The target is a Band 7 domain-containing protein from flowering plants (Mesangiospermae), and the sequence shown may be just one domain of it.

Target sequence: MGQVLGCVQVDQSTVAIKETFGKFDDVLQPGCHCLPWCLGSQVAGHLSLRVQQLDVRCETKTKDNVFVTVVVSIQYRALADSAQDAFYKLSNTRNQIQAYVFDVIRASVPKLDLDSSFEQKNDTAKTVESELEKAMSHYGYEIVQTLIVDIEPDVHVKKAMNEINAK

Starting minibinder, 74 residues: DDDYRVLVEVEYDPEDDRYRVDVYVYDEDDDEYYFVQSVTFDFGDEEEIDLEVPFYDRDDERRSVPVRVRRPPQ

Computed backbone of the complex, before any changes:
């Protein structure tokens, strides 16, 4: 037994996950902590409680057959009271958020003509936000806000539409 | 540009009444996000700000990624 104590500093707006012999032990709050490393204790990782913003680009097709890329901006954060769930329940939180966004967008946008998709983007964003909140609350996250920041018609689709209209 | 998958962490700095973002870019080869830059800014009267964030990629090439950051609700 060389050094039996080590200090771990946990930054403000983060928590650290402590494990002992590979099992969850405790959530370390911001501050300095001294851990007996020689007794099988370790920091399994850190969990940021800061707001994270992820932009998701979803390709889909409108009701009037225009291919579009929908850019969705999601702000989310882990909840301190649910830090264990946020750390252990999802191996890749960002991929899970992207999958839900993709599913909701692909279910919503094909029901709208291109013009309607622009006019109703706030309603679509509220639908995405509602479904994300239901899904992510199980994993210890909250959705801070969700916006559709852009709807971009595909260049290839624009060419095809122009050809159809010209006939 | 629109080829980068981007993640940002947003934090309010009460000392300066400014926001700091830590910007991460996705690496397809490693299937993970890597840190590229921190930027400090003020939203002023706006609800969002567009940032152009310079970084060096894995090939040591200087790149820039556009990032749109929305003011978090309180």
């Amino acid at each position: 037994m060389g050094q039996v104590l080590g200090c771990v500093q946990v930054d403000q707006s983060t928590v650290a996950i402590k494990e002992t012999f590979g099992k969850f032990d405790d959530v370390l709050q911001p501050g300095c902590h001294c851990l007996p490393w020689c007794l099988g204790s370790q920091v399994a990782g850190h969990l940021s409680l800061r707001v994270q913003q992820l932009d998701v680009r979803c390709e889909t097709k409108t009701k009037d057959n225009v291919f579009v890329t929908v850019v969705v901006s999601i702000q989310y954060r882990a909840l301190a009271d649910s830090a264990q769930d946020a750390f252990y329940k999802l191996s890749n939180t960002r991929n899970q958020i992207q999958a839900y966004v993709f599913d909701v967008i692909r279910a919503s946008v094909p029901k709208l003509d291109l013009d309607s998709s622009f006019e109703q983007k706030n309603d679509t964003a509220k639908t995405v936000e509602s479904e994300l909140e239901k899904a992510m609350s199980h994993y210890g996250y909250e959705i801070v806000q969700t916006l559709i920041v852009d709807i971009e018609p595909d260049v290839h689709v624009k060419k095809a539409m122009n050809e159809i209209n010209a006939k | 540009d629109d080829d980068y998958r981007v993640l940002v962490e947003v934090e309010y700095d009460p000392e300066d009444d400014r926001y700091r973002v830590d910007v991460y870019v996705y690496d397809e080869d490693d299937d993970e996000y890597y840190f590229v830059q921190s930027v400090t800014f003020d939203f002023g009267d706006e609800e969002e700000i567009d940032l152009e964030v310079p970084f060096y990629d894995r090939d040591d090439e200087r790149r820039s990624v556009p990032v749109r950051v929305r003011r978090p609700p309180q």

The site on the target includes a strand running through V51, Q52, Q53 and L54, further strands bearing Q75, Q145 and L147, the loop residue R50, and the helix residues R94 and Q98. Every structure and binding effect described here is a computed prediction, not a measurement. Each variant is compared with its parent, the best design up to that point.

## Variant 1: D to P at position 2

The binder's D2 lies in a loop and makes no lasting contact with the target. Does predicted binding rise when it becomes proline?

Result: No, it stays about flat, and the parent is kept. Proline makes no steady contact either, which probably explains the indifference.

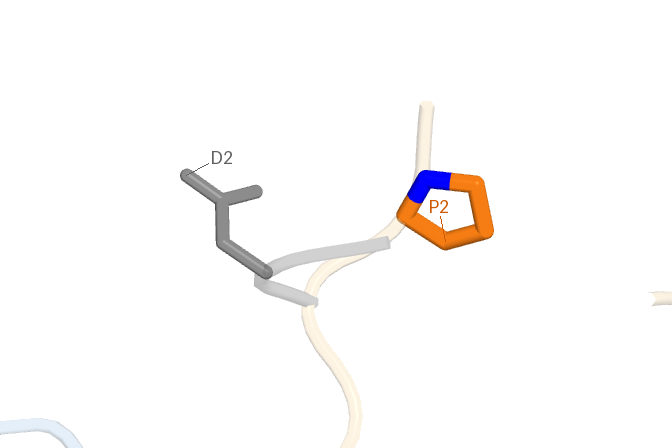
D to P at position 2, with the parent laid onto the new pose, the old side chain gray and the new one orange; target residues, blue in other close-ups, are too distant to appear. Throughout, dashed lines are the polar contacts of just the one model drawn; the text follows the consensus of the predictions, so the two can differ.

## Variant 2: D to L at position 22

D22, on the binder's second strand, forms a salt bridge with the target's R50. How might leucine here affect recognition of the target?

Result: Predicted recognition suffers, so D22 stays. The variant cannot be placed reliably on the target. A likely cause is that uncharged leucine cannot replace aspartate as a partner for arginine.

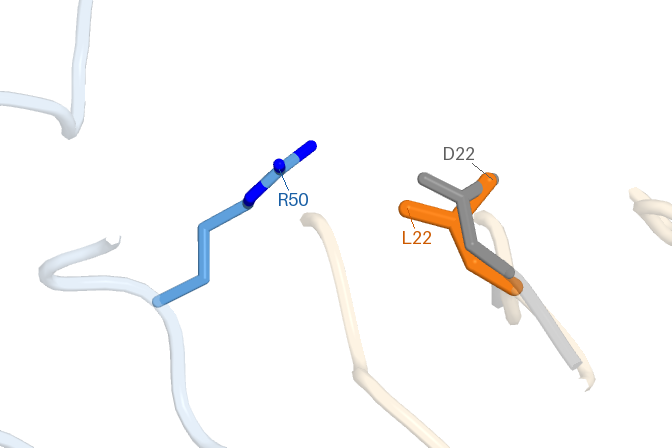
D to L at position 22, laid onto the parent's pose beside target R50.

## Variant 3: E to T at position 11

E11, on the binder's first strand, rests against the target's R50 and pairs with its charge. How does threonine change binding?

Result: It erodes predicted binding, and E11 is kept. No dependable bound arrangement emerges. Threonine is short and neutral, so it presumably gives up both the reach and the charge that suit R50.

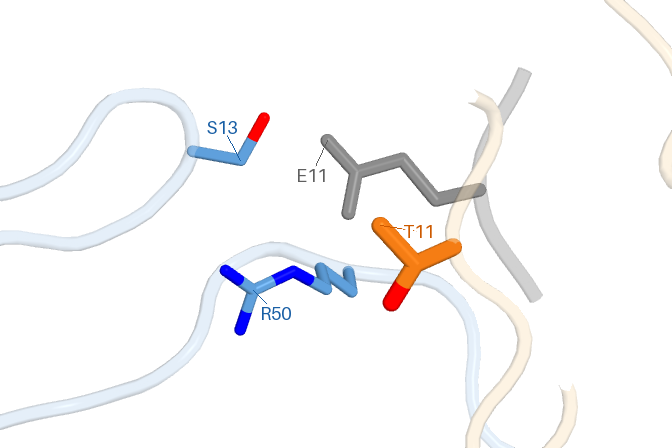
E to T at position 11, with target S13 and R50.

## Variant 4: R to F at position 70

R70, on the binder's fifth strand, makes backbone hydrogen bonds to the target's Q53 and Q75. It also hydrogen-bonds to Q145 and lies against Q145 and L147. Does a phenylalanine variant retain less affinity than the parent?

Result: No, it is predicted to hold far more, and it becomes the parent. F70 keeps the backbone bonds and settles against the target's S73, L147 and V149, while the binder's R68 also meets V149. This largely nonpolar patch probably suits a hydrophobic ring better than a charged side chain.

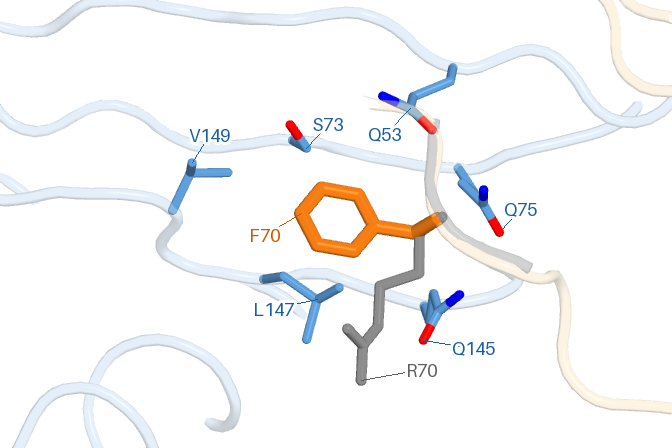
R to F at position 70, with target Q53, S73, Q75, Q145, L147 and V149.

## Variant 5: R to E at position 5

R5, on the binder's first strand, hydrogen-bonds to Q98 in the target's helix. If you reversed its charge with glutamate, what would you anticipate?

Result: A large predicted improvement, so E5 is carried forward alongside F70. E5 still bonds to Q98 and now lies against the target's R94, forming a salt bridge. The binder's Y26 gains packing and a hydrogen bond with R94, while its L7 loses touch with that residue. Turning a positive charge negative beside an arginine plausibly drives the gain.

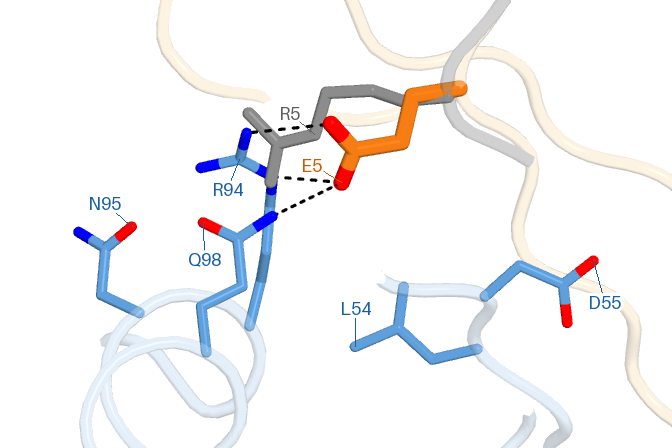
R to E at position 5, with target residues including R94 and Q98.

## Variant 6: Y to N at position 33

Y33, on the binder's third strand, leans against the target's R94. Does binding rise with asparagine in its place?

Result: No, predicted binding falls sharply, and the parent stands. N33 has no steady partner. The target's R94 also loses its packing with binder E5 and its hydrogen bond with Y26, and binder P72 leaves target V51. The ring may help hold R94 where other binder residues can reach it.

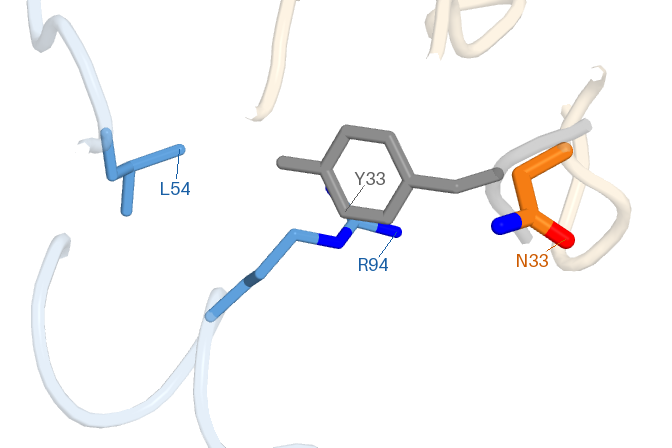
Y to N at position 33, with target L54 and R94.

## Variant 7: Y to Q at position 33

Glutamine is one carbon longer than asparagine. What happens to recognition when it replaces the binder's Y33 beside the target's R94?

Result: Modelled recognition suffers greatly, so Y33 remains. Q33 makes no lasting contact, and the same E5 packing and Y26 bond to R94 disappear. The binder's R20 also comes near the like-charged target R50. Neither amide seems able to supply the broad, flat surface that tyrosine offers arginine.

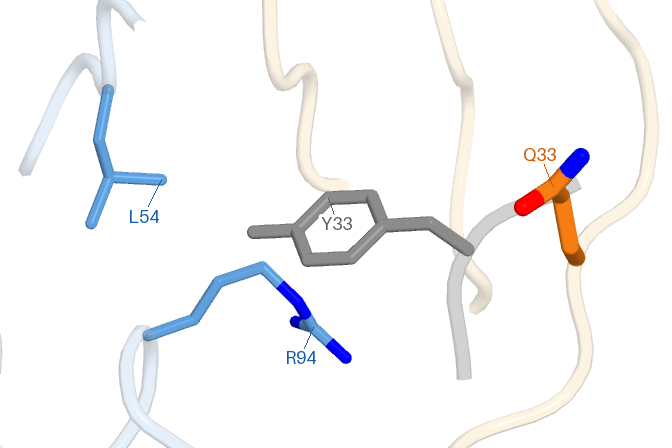
Y to Q at position 33, with target L54 and R94.

## Variant 8: P to Y at position 72

P72, in the loop at the binder's end, touches the target's V51. What does tyrosine here do to binding?

Result: It severely erodes predicted binding, and P72 is retained. The modelled placement is too uncertain for contacts to explain why. Tyrosine may be too bulky, or the loop may need proline's rigidity.

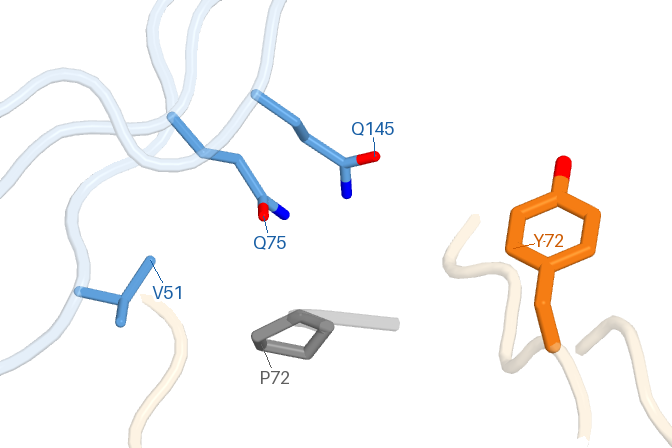
P to Y at position 72, laid onto the parent's pose with target V51, Q75 and Q145.

## Variant 9: D to E at position 31

D31, on the binder's third strand, hydrogen-bonds to N92 in a target loop. Does a variant with the longer glutamate retain less affinity?

Result: No, its predicted affinity is about the same, and the parent is unchanged. E31 has no steady contact with the target, which suggests that the N92 bond contributes little.

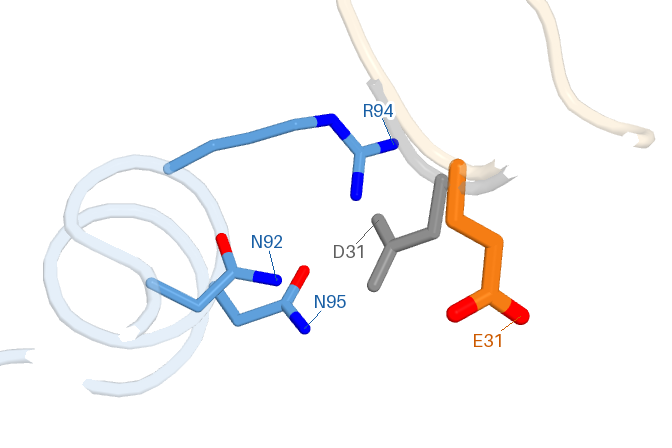
D to E at position 31, with target N92, R94 and N95.

## Variant 10: F to L at position 70

The binder's F70 covers the target's S73, L147 and V149 and makes backbone bonds to Q53 and Q75. What would you expect if you tried leucine?

Result: Essentially no change in predicted binding, so F70 stays. L70 preserves the backbone bonds and touches the target's Q145 and L147, although binder P72 loses contact with target V51. Hydrophobic character seems to matter more here than aromaticity.

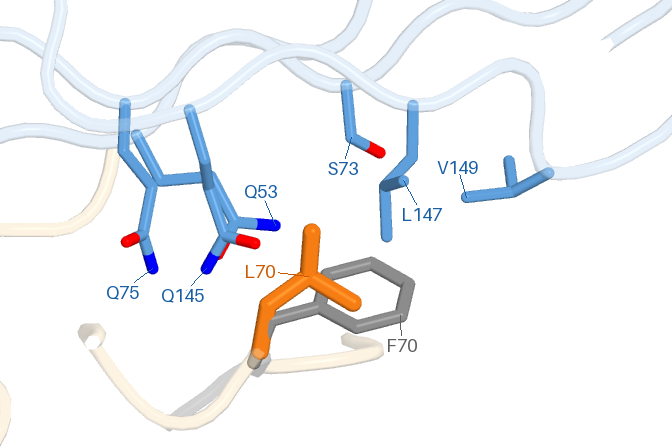
F to L at position 70, with target Q53, S73, Q75, Q145, L147 and V149.

## Variant 11: P to V at position 72

Valine is nonpolar and close to proline in size. Does binding rise when it replaces the binder's P72, which sits against the target's V51?

Result: No, computed binding falls steeply, and the parent is kept. Again there is no trustworthy pose to inspect. Since both a small and a large replacement fare badly, proline's constraint on the backbone is a likelier explanation than size alone.

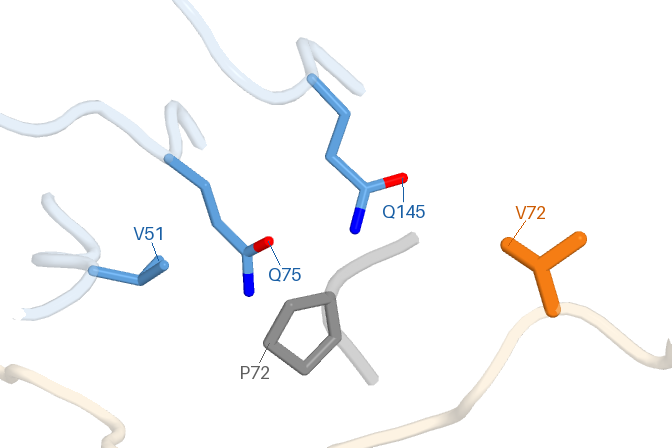
P to V at position 72, laid onto the parent's pose with target V51, Q75 and Q145.

## Variant 12: L to F at position 7

L7, on the binder's first strand, makes a hydrophobic contact with the target's L54. Can you work out how the larger phenylalanine affects recognition?

Result: Predicted recognition suffers, and L7 stays. F7 reaches the target's Q52, L54, Y76 and R94, but R94 loses its salt bridge and packing with binder E5 and its hydrogen bond with Y26. Binder R20 also approaches target R50. The ring appears to displace interactions worth more than those it adds.

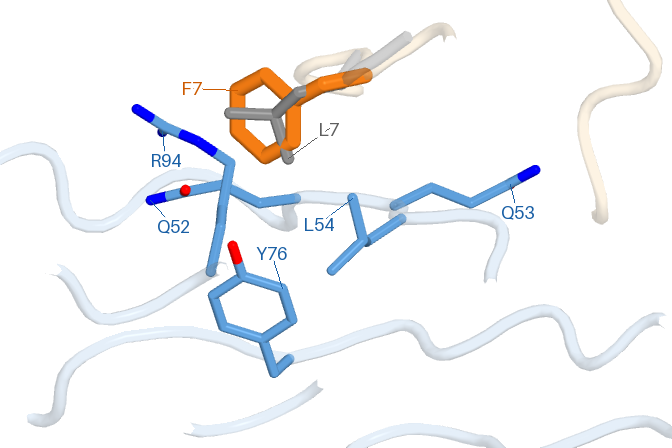
L to F at position 7, with target Q52, Q53, L54, Y76 and R94.

## Variant 13: V to Y at position 8

V8, on the binder's first strand, pairs with the target's Q53 through a hydrogen bond between their backbones. How does substitution with tyrosine change binding?

Result: It greatly erodes predicted binding, so V8 is kept. Y8 preserves the backbone bond, lies against the target's Q53 and D55, and hydrogen-bonds to D55. Target R94 trades its hydrogen bond with binder Y26 for one with Y33, while target R50 gains a salt bridge with binder D22 and a like-charged neighbour in R20. These mixed changes do not explain so large a drop. Valine's strong preference for strands may matter.

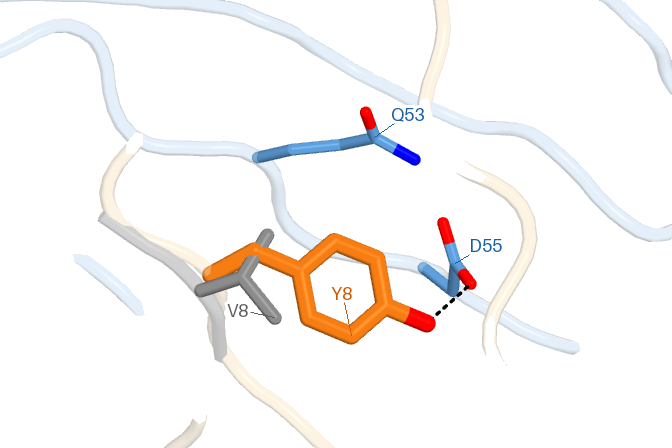
V to Y at position 8, with target Q53 and D55.

## Variant 14: E to Y at position 5

The binder's E5 lies against the target's R94 in a salt bridge and hydrogen-bonds to Q98. Does a tyrosine variant retain less affinity than the parent?

Result: Yes, it is predicted to retain far less, and E5 remains. Y5 only grazes the target's D55 and Q98, and binder Y26 loses its bond to R94. A new salt bridge between binder D3 and target R57 evidently does not compensate. With both arginine and tyrosine trailing glutamate, negative charge looks important here.

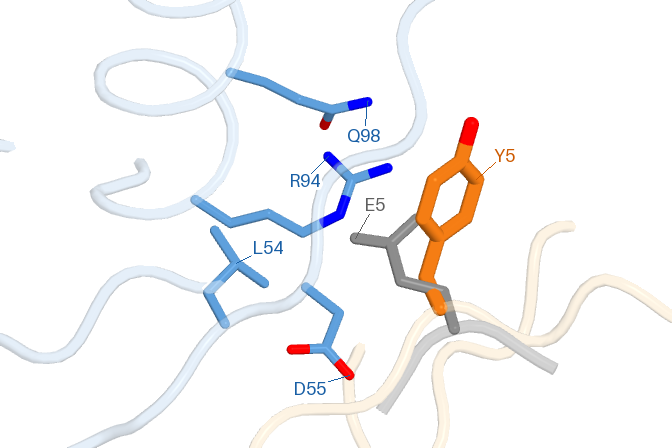
E to Y at position 5, with target L54, D55, R94 and Q98.

## Variant 15: L to E at position 7

The binder's L7 touches the target's L54 and lies near R94. If you put glutamate here, what outcome would you anticipate?

Result: A large predicted decline, so the parent stands. E7 contacts the target's L54, hydrogen-bonds to Y76 and lies against R94 in a salt bridge, while binder D22 pairs with target R50. However, binder E5 loses its packing and salt bridge with R94, and binder E9 loses a hydrogen bond to target S48. Like phenylalanine, glutamate seems to draw R94 away from E5, and it also puts a charge against nonpolar L54.

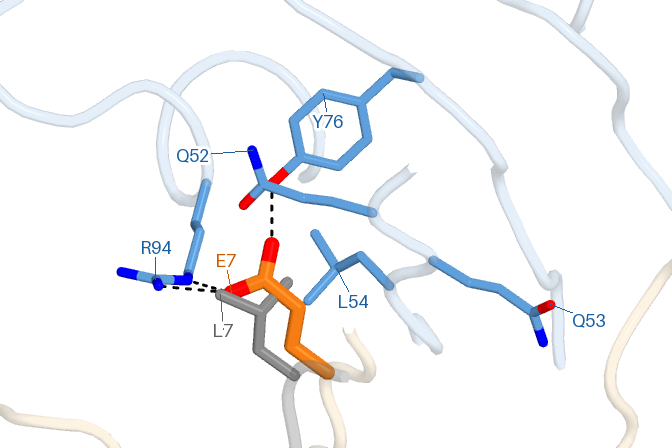
L to E at position 7, with target Q52, Q53, L54, Y76 and R94.

## What this target wants

The best design is variant 5, which carries R to F at position 70 and R to E at position 5. It is predicted to bind far better than the start, with a confidently modelled interface.

Final sequence: DDDYEVLVEVEYDPEDDRYRVDVYVYDEDDDEYYFVQSVTFDFGDEEEIDLEVPFYDRDDERRSVPVRVFRPPQ

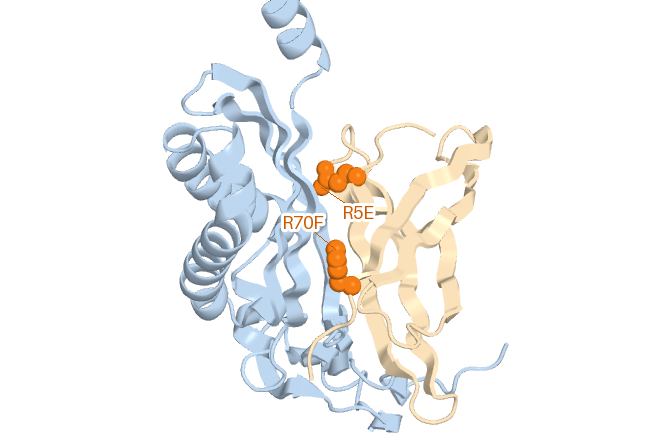
The final complex, with the target pale blue, the binder pale orange and the substituted side chains, E5 and F70, as orange spheres.

The predictions favor a binder that pairs its backbone with the target's V51 and Q53, here through V10 and V8, and places a hydrophobic side chain at position 70 against the target's L147. Phenylalanine and leucine serve about equally well there.

They also favor acidic partners for the target's arginines. R50 pairs with the binder's E9 and E11, and aspartate outperforms leucine at position 22 in the starting design, although its salt bridge is absent from the final model. R94 is best served by glutamate at binder position 5, with Y26 and Y33 alongside and leucine at position 7.

The substitutions to avoid, by these predictions, are neutral replacements for the acids at positions 5, 11 and 22, amides at 33, tyrosine at 8, and the loss of proline at 72. Added contacts are no guarantee of improvement, as phenylalanine and glutamate at position 7 both touch more of the target yet disturb the arrangement around R94 and lower predicted binding.